# Antibody Fv variants against ribosomal protein L17

The target was protein L17 of the large (50S) ribosomal subunit, from a bacterium of the Parcubacteria group. The sequence used may cover just one domain.

Target sequence: MKRGNIPKFGRTMDRRSAMHKALATALIEHGRIKTTEAKGKALVKFMSKLTRQAKKETISSKRELAKILGDKAIKQLATIMPKLSLKGGCVRLIRLGQRKSDAASMVFVELIENSVK

The site spanned helices, strands and a loop near the C-terminus, and it mixed hydrophobic side chains with many charged ones. The binder was an antibody Fv.

Starting design: VH: EVQLQESGPSLVKPSQTLSLTCSVTGDPSPYVPWSWIRKFPGNKLEYMGYIWDDEDTQYHPSLKSRISITRDTSKNQYYLQLNSVTTEDTATYYCASGFGSVWGAGTTVTVSS VL: DIVLTQSPATLSVTPGDSVSLSCRASQSVRNKLHWYQQKSHESPRLLIKYASVLQSGIPSRFSGSGSGTDFTLSINSVETEDFGMYFCQQYNSFPYTFGGGTKLEIK

The predicted pose of the binder on its target:
């Protein structure tokens, strides 16, 4: 019998989860953030997950969001959701080139809002 | 929750350097910029410039020759230095985060002999 | 620089009136526009972010609309605490710029 799917993979899992939360919280609150391209791409996928969960508006989806985000960020996400209607994702990456200190590829990450509807 | 407080002199003589400090408390995000904004007599606002967590800066073109924005990570402080001031630099100076999401209380600086 | 033109410069109203304040940009700022309220001797307070999203803690009588170059701040049923200055600000392209403001005053 194999072990259950227990999310106990140490610091790497905790650090990644905290990183996604911090990135998403800042993006939701400020609408634009600056980070590495690798973190930006991860955030694109993470935001797609968050918006899919928020769109459902079920008790189960609200519980899932509560595991990931703080109350303020959840409320702000709910306020943004009616304005996010574009297929293909709710965030845009804008490449900024390499950071001098370590040559990391840097991006802005921005929310895309549907102003037509 | 992030809070910002400006400090520094209220009176500076022409040709001197204006130096202000922004003290940040709470849990600041490393992914957003920290800005200096000023409001002139007559209600005109100017976005002077900003600094990112990695110390990358952007300055208003009209100020680029005499402005410096720096930070001290260990103190959660951000600094404005404006060289060669004139009476036209008389303003209320604010620090702000996240493109204007949260503002400090402001500090009024008069440039006069 | 992107110029933001606010109109009217002054708007005199009675509490209970509904009003709209205009901000027009000299070129597209997409939805990268904030609305602020500033009362005498206070720092600016963010009301609306991304042109249309109400900031946490701001009363629901405030709303924002528009994108590109034409933006509107609406106040449904003005209250006495709403009198003061209102500014728009773009953060699409640096240097970031502010409008000249609209003064909302009691009639």
């Amino acid at each position: 019998m194999k072990r259950g799917n227990i999310p106990k993979f140490g610091r790497t899992m905790d650090r990644r989860s905290a990183m996604h939360k911090a990135l998403a919280t800042a993006l939701i609150e400020h609408g634009r953030i600056k980070t590495t391209e690798a973190k930006g791409k991860a955030l694109v996928k993470f935001m797609s997950k968050l918006t899919r969960q928020a769109k459902k508006e079920t008790i189960s989806s609200k519980r899932e969001l509560a595991k990931i985000l703080g109350d303020k960020a959840i409320k702000q996400l709910a306020t943004i959701m009616p304005k996010l209607s574009l297929k293909g994702g709710c965030v845009r990456l804008i490449r900024l080139g390499q950071r001098k200190s370590d040559a990391a590829s840097m991006v802005f990450v921005e929310l895309i809002e549907n102003s037509v509807k | 929750e992030v809070q910002l407080q400006e400090s520094g002199p209220s009176l500076v003589k022409p040709s001197q350097t204006l130096s202000l400090t922004c003290s940040v408390t709470g849990d600041p995000s490393p992914y957003v910029p920290w800005s200096w904004i000023r409001k002139f007599p007559g209600n005109k606002l100017e976005y002077m410039g900003y600094i990112w967590d990695d110390e990358d800066t952007q300055y208003h073109p009209s100020l680029k020759s005499r402005i410096s924005i720096t930070r001290d990570t260990s103190k959660n402080q951000y600094y404005l230095q404006l060289n060669s001031v004139t009476t036209e630099d008389t303003a209320t100076y604010y620090c702000a985060s996240g493109f204007g999401s949260v503002w400090g209380a402001g500090t009024t600086v008069t440039v006069s002999s | 620089d992107i110029v933001l033109t606010q109109s009217p410069a002054t708007l005199s109203v009675t509490p209970g009136d509904s009003v709209s304040l205009s901000c027009r940009a000299s070129q597209s700022v997409r939805n990268k526009l904030h609305w602020y309220q500033q009362k005498s001797h206070e720092s600016p307070r963010l009301l609306i972010k991304y042109a249309s999203v109400l900031q946490s803690g701001i009363p629901s009588r405030f709303s924002g609309s528009g994108s590109g170059t034409d933006f509107t701040l609406s106040i449904n049923s003005v209250e006495t605490e709403d009198f003061g200055m209102y500014f728009c600000q773009q953060y699409n392209s640096f240097p970031y710029t502010f409008g000249g403001g609209t003064k909302l005053e009691i009639k």

All structures and binding outcomes described here were predicted by computer, and none was measured. Binder residues carry the prefix H: (heavy chain) or L: (light chain), and target residues have no prefix. Numbering runs sequentially along each chain and follows no antibody scheme.

In the starting model, H:Y31 lay against A22, L23, A26, I33 and T35, while H:D54 and H:D56 formed salt bridges with K34. H:F99, L:Y91 and L:Y96 surrounded R32, and L:Y50 met the stretch from I28 to G31. A script chose the swaps, and each variant was built on the running best and compared with it.

## The strand face and the K83 edge

The first variant changed W to F at position H:52 in CDR-H2, where the tryptophan had rested on K34 and F108. Predicted affinity rose, and this became the running best. The phenylalanine kept both contacts, and nearby H:D54 gained a salt bridge with R99, although L:V53 lost touch with T79. The smaller ring may have let the acidic loop settle closer to the basic strand face.

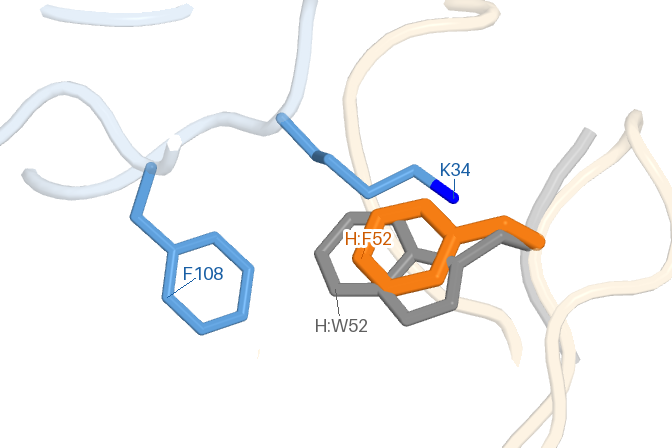
The swap of W to F at position H:52 beside K34 and F108, with the old side chain in gray, the new one in orange and target residues in blue. Here and below, any dashes link polar atoms that lie close in one sampled model; the text follows the consensus of the predictions, so the two can differ.

Next, S to L at position H:97 in CDR-H3 was paired with Y to H at position L:96 in CDR-L3. The serine had made no lasting contact, and the tyrosine had hydrogen-bonded to R32. Predicted affinity held about level, so neither swap was kept. The leucine reached H30, while the histidine lost hold of R32. A gain may have offset a loss, or neither contact mattered much.

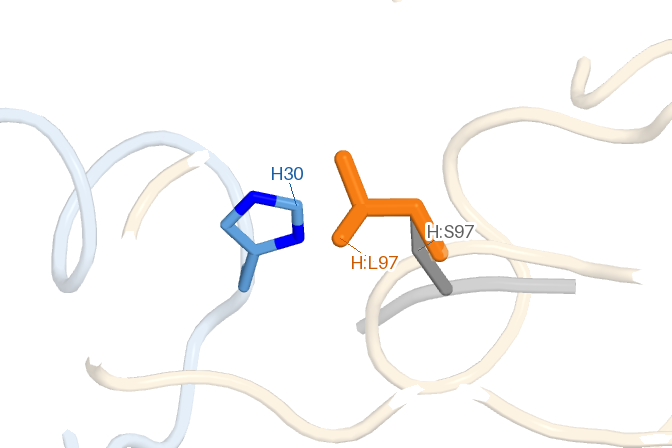
The swap of S to L at position H:97, shown with H30.

In CDR-L2, S to W at position L:52 replaced a serine that had hydrogen-bonded to K83 through both backbone and side chain. By the model, the variant was about as likely to bind as the running best, which stayed in place. The tryptophan kept the backbone bond and leaned on K83 and E113, while H:Y31 lost contact with T35. The added packing apparently did little more than replace what was lost.

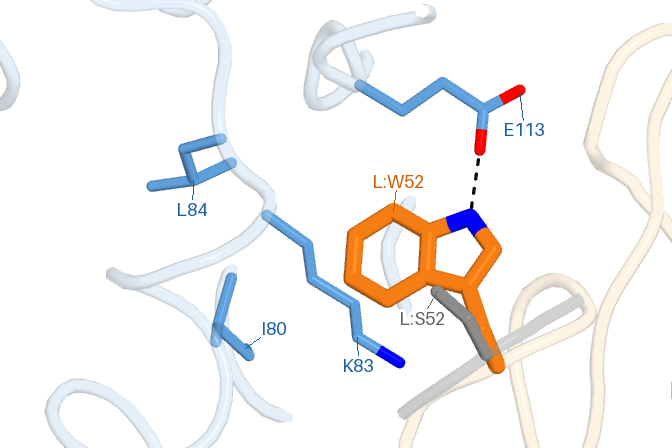
The swap of S to W at position L:52 among I80, K83, L84 and E113.

## Around R32 and the helix-strand groove

One variant combined V to N at position H:32, F to E at position H:99 and V to K at position L:53. These residues, in CDR-H1, CDR-H3 and CDR-L2, had packed against H30, R32 and I80 respectively. Predicted affinity fell sharply, and the variant was dropped. The model could not place the Fv reliably, so no new contacts could be read. Making three hydrophobic contacts polar or charged probably removed too much packing, even with a glutamate introduced where R32 had been a neighbor.

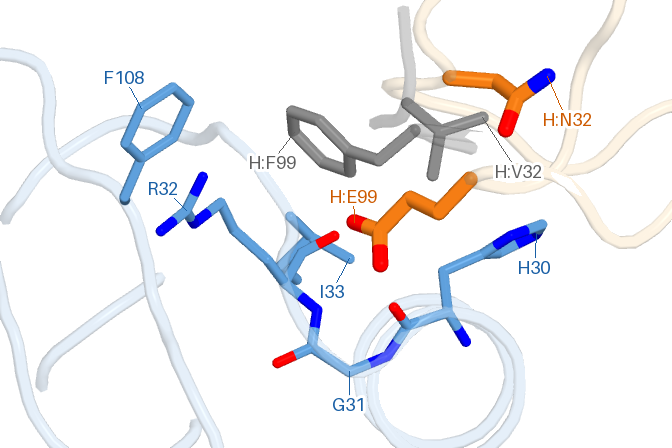
The swaps of F to E at position H:99 and V to N at position H:32, laid onto the earlier design's pose near H30, R32, I33 and F108.

Another joined Y to W at position H:31 in CDR-H1 with Y to K at position L:91 in CDR-L3. H:Y31 had filled the groove between helix residues A22, L23 and A26 and strand residues I33 and T35, pairing backbone to backbone with K34. L:Y91 had held R32 by packing and a backbone hydrogen bond. The variant underperformed in silico and was set aside. The tryptophan kept the groove contacts, but the lysine retained only the backbone bond. The H:S101 bond to H30 and a salt bridge from L:K32 to E110 also disappeared. Trading a ring for a positive charge near R32 was a plausible cost, though the tryptophan's bulk could have contributed.

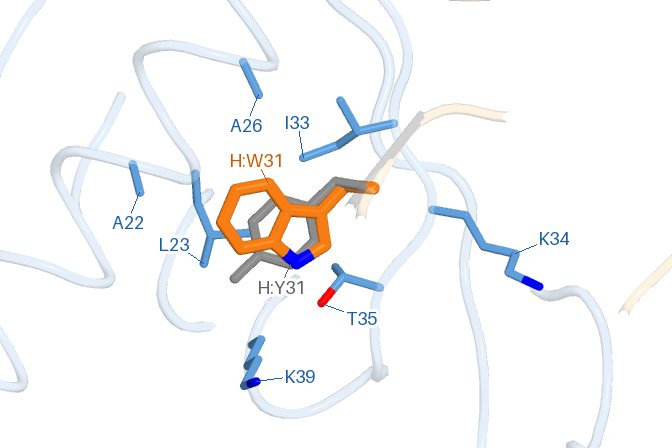
The swap of Y to W at position H:31, with A22, L23, A26, I33, K34 and T35.

The groove tyrosine and the serine bonded to K83 were then changed together, by Y to R at position H:31 and S to D at position L:52. This pair was predicted to diminish binding and was not kept. The arginine lost A22 and A26 and brought its charge close to K39, and the aspartate touched K83 without hydrogen-bonding to it. New contacts from H:S29, H:P30 and L:V53 did not make up the difference. A cation probably suited the largely hydrophobic, lysine-bordered groove poorly.

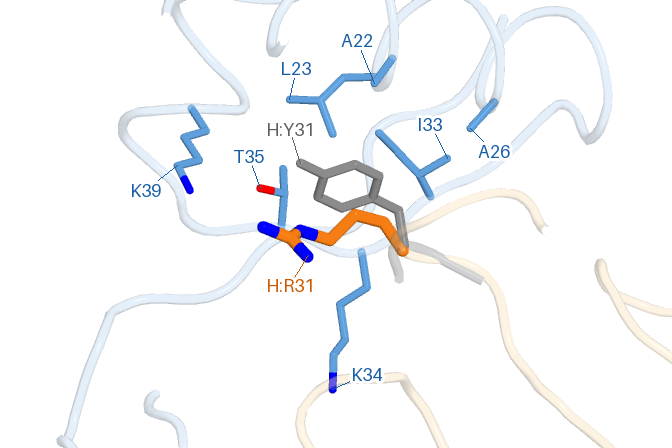
The swap of Y to R at position H:31, with A22, L23, A26, I33, K34 and K39.

The following variant made the swaps F to Y at position H:99 and R to K at position L:30, in CDR-L1. The phenylalanine had lain against R32, and the arginine had formed a salt bridge with E110 while sitting near the like charges of R32 and R92. It performed about the same in silico, leaving the running best unchanged. The tyrosine still covered R32, and the lysine gave up both the salt bridge and the closeness to R32. L:N92 gained a backbone bond to R32, and H:S101 lost its bond to H30. Lost attraction and relieved repulsion may have roughly cancelled.

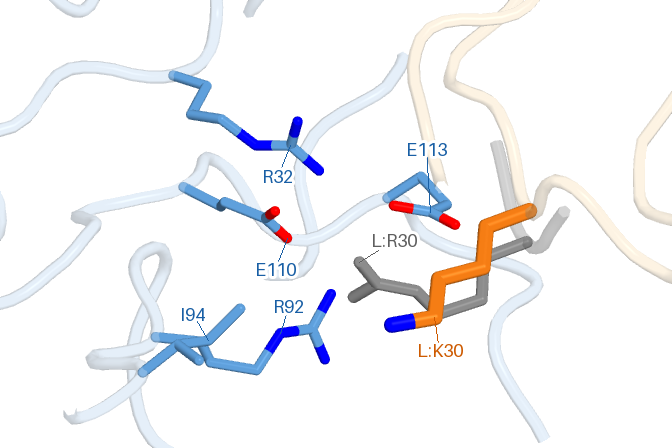
The swap of R to K at position L:30 near R32, R92 and E110.

## The helix end at E29 and H30

S to L at position H:101 in CDR-H3 came with Y to W at position L:50 in CDR-L2. The serine had hydrogen-bonded to H30. The tyrosine had bonded to the backbone of I28 and G31 and touched H30, G31, I80, L111 and E113. This variant outperformed the running best in silico, and both swaps were carried forward. The leucine packed against E29 and H30. The tryptophan covered I28, H30, G31, I80 and L111 and bonded to the H30 backbone, while H:Y31 slipped off T35. Burying more nonpolar surface around the helix end likely helped, but neither swap was tested alone.

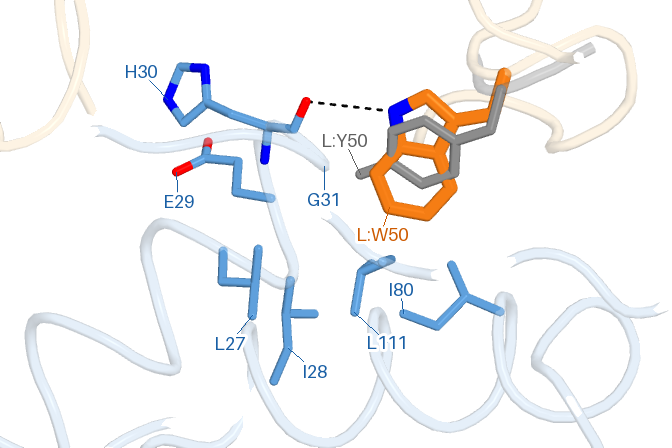
The swap of Y to W at position L:50, with I28, E29, H30, G31, I80 and L111.

Then came V to I at position H:32, L to I at position H:101 and W to Y at position L:50. All three old residues had touched H30, with the leucine also on E29 and the tryptophan reaching I80 and L111. Predicted affinity barely moved, and the swaps were not adopted. Both isoleucines contacted H30, and the tyrosine bonded to the backbone from I28 to G31. H:Y31 regained T35, and L:K32 bonded to the L111 backbone. Either aromatic residue thus seemed workable at L:50, at least with aliphatic side chains covering H30.

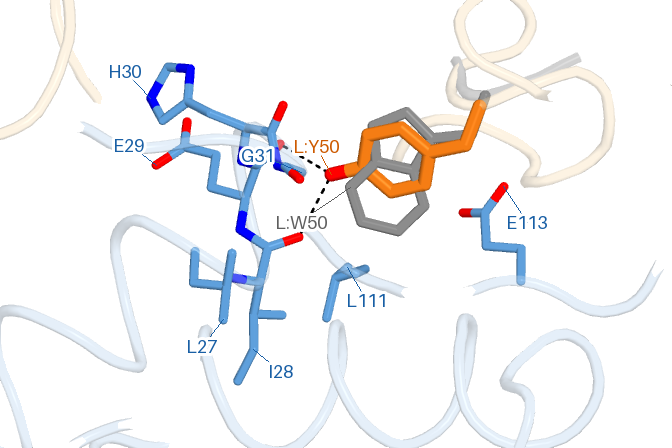
The swap of W to Y at position L:50 beside I28, E29, H30, G31, L111 and E113.

## The groove and the strand from R32 to T35

A further variant carried Y to I at position H:31, Y to I at position H:50 in CDR-H2 and Y to V at position L:91. H:Y31 had packed against A22, L23 and I33, H:Y50 had only grazed F108, and L:Y91 had rested on R32. By the model, it was less likely to bind, and it was discarded. H:I31 touched L23 and A26 but lost the backbone pairing with K34, and H:I50 made no stable contact. L:V91 kept only its backbone bond to R32, and L:Y96 let go of that arginine. The shorter, branched side chains probably could not span the surfaces the rings had covered.

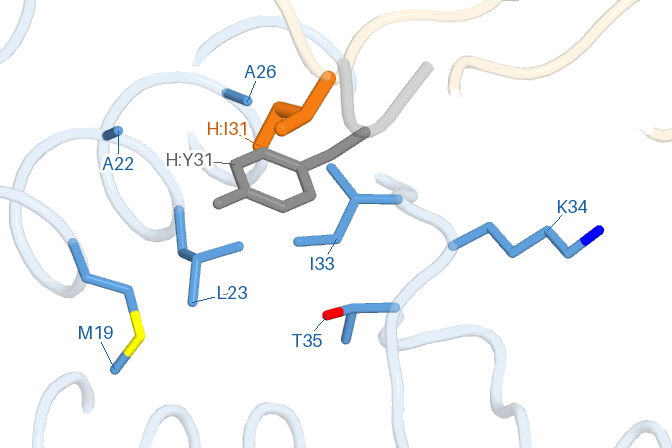
The swap of Y to I at position H:31, with A22, L23, A26, I33 and K34.

Y to R at position H:31 reappeared, now with Y to I at position L:91 and N to Q at position L:92. The tyrosines had occupied the groove and covered R32, which the asparagine had merely brushed. Predicted affinity fell, so the running best stood. The arginine held the strand but left A22 and L23, again ending up near K39. L:I91 kept the backbone bond without the packing, and L:Q92 remained marginal. Charge repulsion and the missing rings probably outweighed fresh contacts from H:S29 and H:P30.

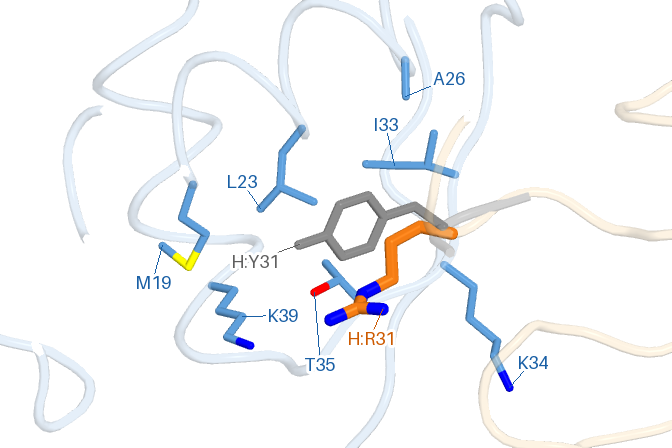
The swap of Y to R at position H:31, with L23, A26, I33, K34, T35 and K39.

The next set was F to Q at position H:52, Y to T at position L:91 and Y to D at position L:96. The phenylalanine had sat on K34 and F108, and both tyrosines had engaged R32. The variant underperformed by a wide margin in silico and was dropped. The glutamine kept K34 but lost F108, neither new light-chain residue held a steady contact, and H:L101 came away from E29. Removing three rings likely loosened the whole strand face, and the aspartate formed no compensating salt bridge with R32.

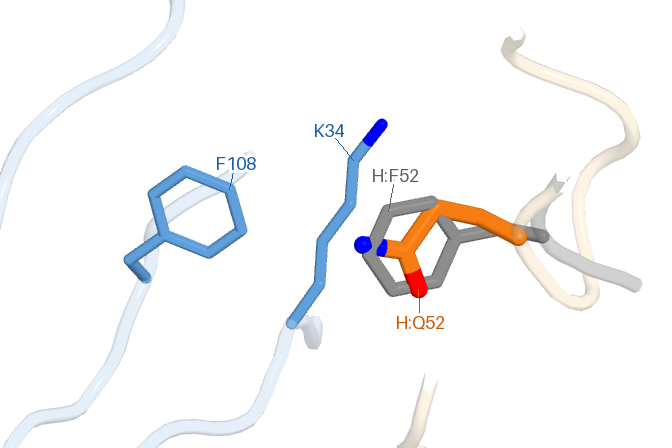
The swap of F to Q at position H:52 beside K34 and F108.

## The light-chain rim and the helix contacts

A single swap, S to T at position L:52, altered a serine that by now only skimmed K83. Predicted binding was essentially unchanged, and the serine stayed. The threonine packed against K83 and hydrogen-bonded to it through backbone and side chain. As with tryptophan here, extra contact brought no clear benefit, perhaps because a flexible lysine at the rim is served about as well by water.

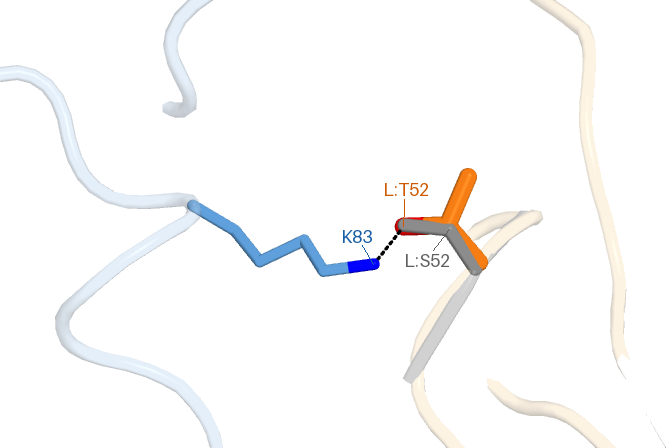
The swap of S to T at position L:52 next to K83.

Y to G at position H:31 was tried with L to Y at position H:101 and R to K at position L:30. The old residues had, in turn, filled the groove, covered E29 and H30, and paired with E110. The combination was predicted to diminish binding and was left behind. The glycine kept only the backbone pairing with K34, as H:P30 moved onto A22 and L23. H:Y101 retained the leucine's contacts and added a hydrogen bond to Q76, while L:K30 had no lasting partner. Since lysine at L:30 had been tolerated earlier, the missing groove ring seemed the likeliest cause.

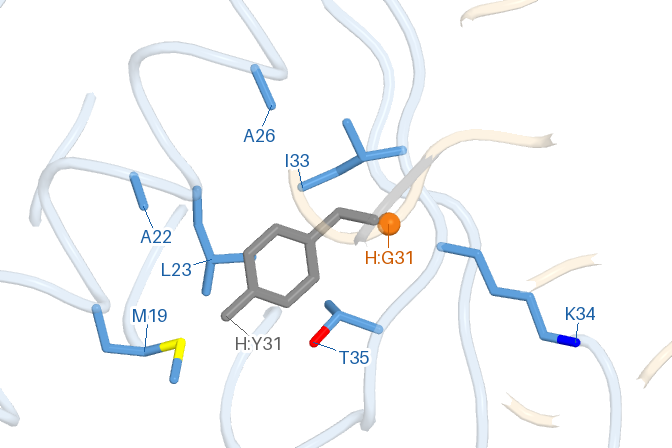
The swap of Y to G at position H:31, with M19, A22, L23, A26, I33 and K34.

Another variant brought together E to G at position H:55 in CDR-H2 and two CDR-L1 swaps, N to Q at position L:31 and K to Q at position L:32. The glutamate had lacked a steady contact, the asparagine had leaned on E113, and the lysine had lightly touched R32, E110 and L111. These swaps were predicted to boost binding, and all three entered the running best. L:Q31 kept E113 and hydrogen-bonded to K83, while H:G55 and L:Q32 made little or no contact. L:W50 left G31 and gained K83 and I112, and L:Y91 stopped packing against R32. The longer amide at L:31, less positive charge near R32 or a freer CDR-H2 could each have helped.

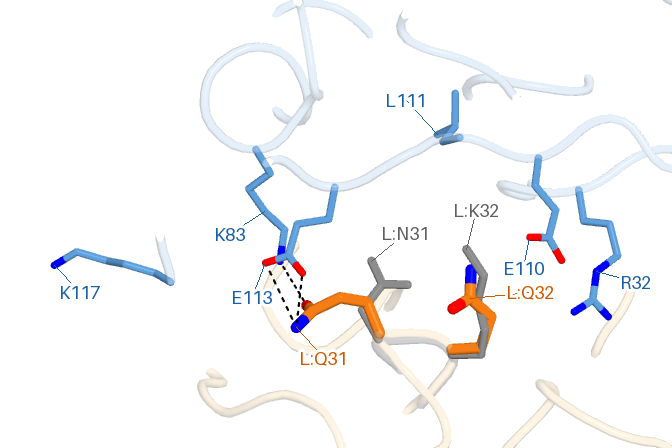
The swaps of N to Q at position L:31 and K to Q at position L:32, with R32, K83, E110, L111 and E113.

Y to F at position H:31 was combined with G to E at position H:98 in CDR-H3. The tyrosine had lain against A22, L23 and I33, and the glycine had scarcely reached H30. Predicted affinity fell steeply, and neither swap was kept. The phenylalanine reproduced the tyrosine's contacts and the glutamate pressed on H30, but the Fv shifted on the target and H:L101 lost E29. A charged side chain may have crowded the space the glycine left, although a role for the missing hydroxyl could not be excluded.

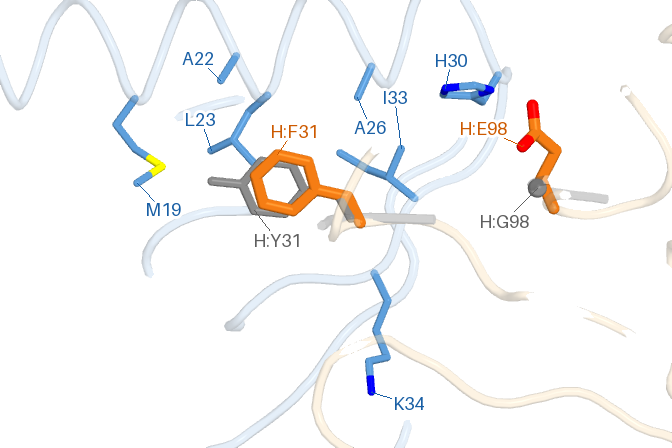
The swaps of Y to F at position H:31 and G to E at position H:98, with A22, L23, H30, I33 and K34.

## The whole interface

The best design overall combined W to F at position H:52, E to G at position H:55, S to L at position H:101, N to Q at position L:31, K to Q at position L:32 and Y to W at position L:50. It far outperformed the starting design in silico, and its interface was predicted with confidence.

Final design: VH: EVQLQESGPSLVKPSQTLSLTCSVTGDPSPYVPWSWIRKFPGNKLEYMGYIFDDGDTQYHPSLKSRISITRDTSKNQYYLQLNSVTTEDTATYYCASGFGLVWGAGTTVTVSS VL: DIVLTQSPATLSVTPGDSVSLSCRASQSVRQQLHWYQQKSHESPRLLIKWASVLQSGIPSRFSGSGSGTDFTLSINSVETEDFGMYFCQQYNSFPYTFGGGTKLEIK

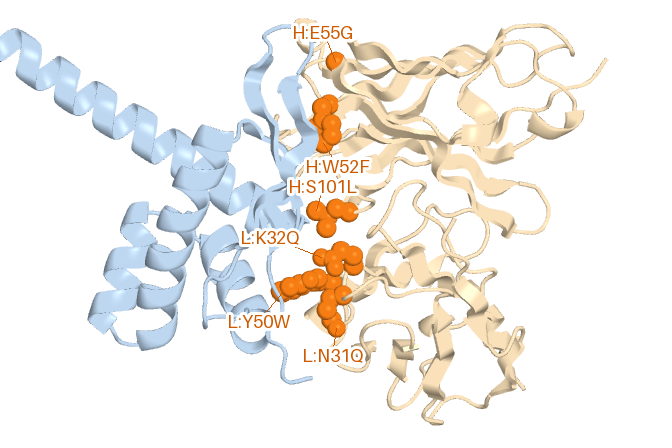
The whole final complex, with the target in pale blue, the binder in pale orange and the side chains that differ from the start as orange spheres.

The predictions favored aromatic residues along the groove and strand: tyrosine at H:31 with its backbone paired to K34, phenylalanine over tryptophan at H:52, and rings at H:99 and L:91 near R32. Every variant that replaced H:Y31 or L:Y91 lost predicted affinity, though always alongside other swaps. The acidic H:D54 and H:D56, never varied, complemented the basic patch of K34 and R99.

At the helix end, the models favored aliphatic side chains at H:32 and H:101 against H30, with a large aromatic residue at L:50. On the rim, glutamines at L:31 and L:32 belonged to a favorable combination, whereas extra contacts from L:52 added little.

The predictions argued against arginine at H:31 near K39, against trading the rings around R32 for small or charged residues, even acidic ones, and probably against glutamate in place of H:G98.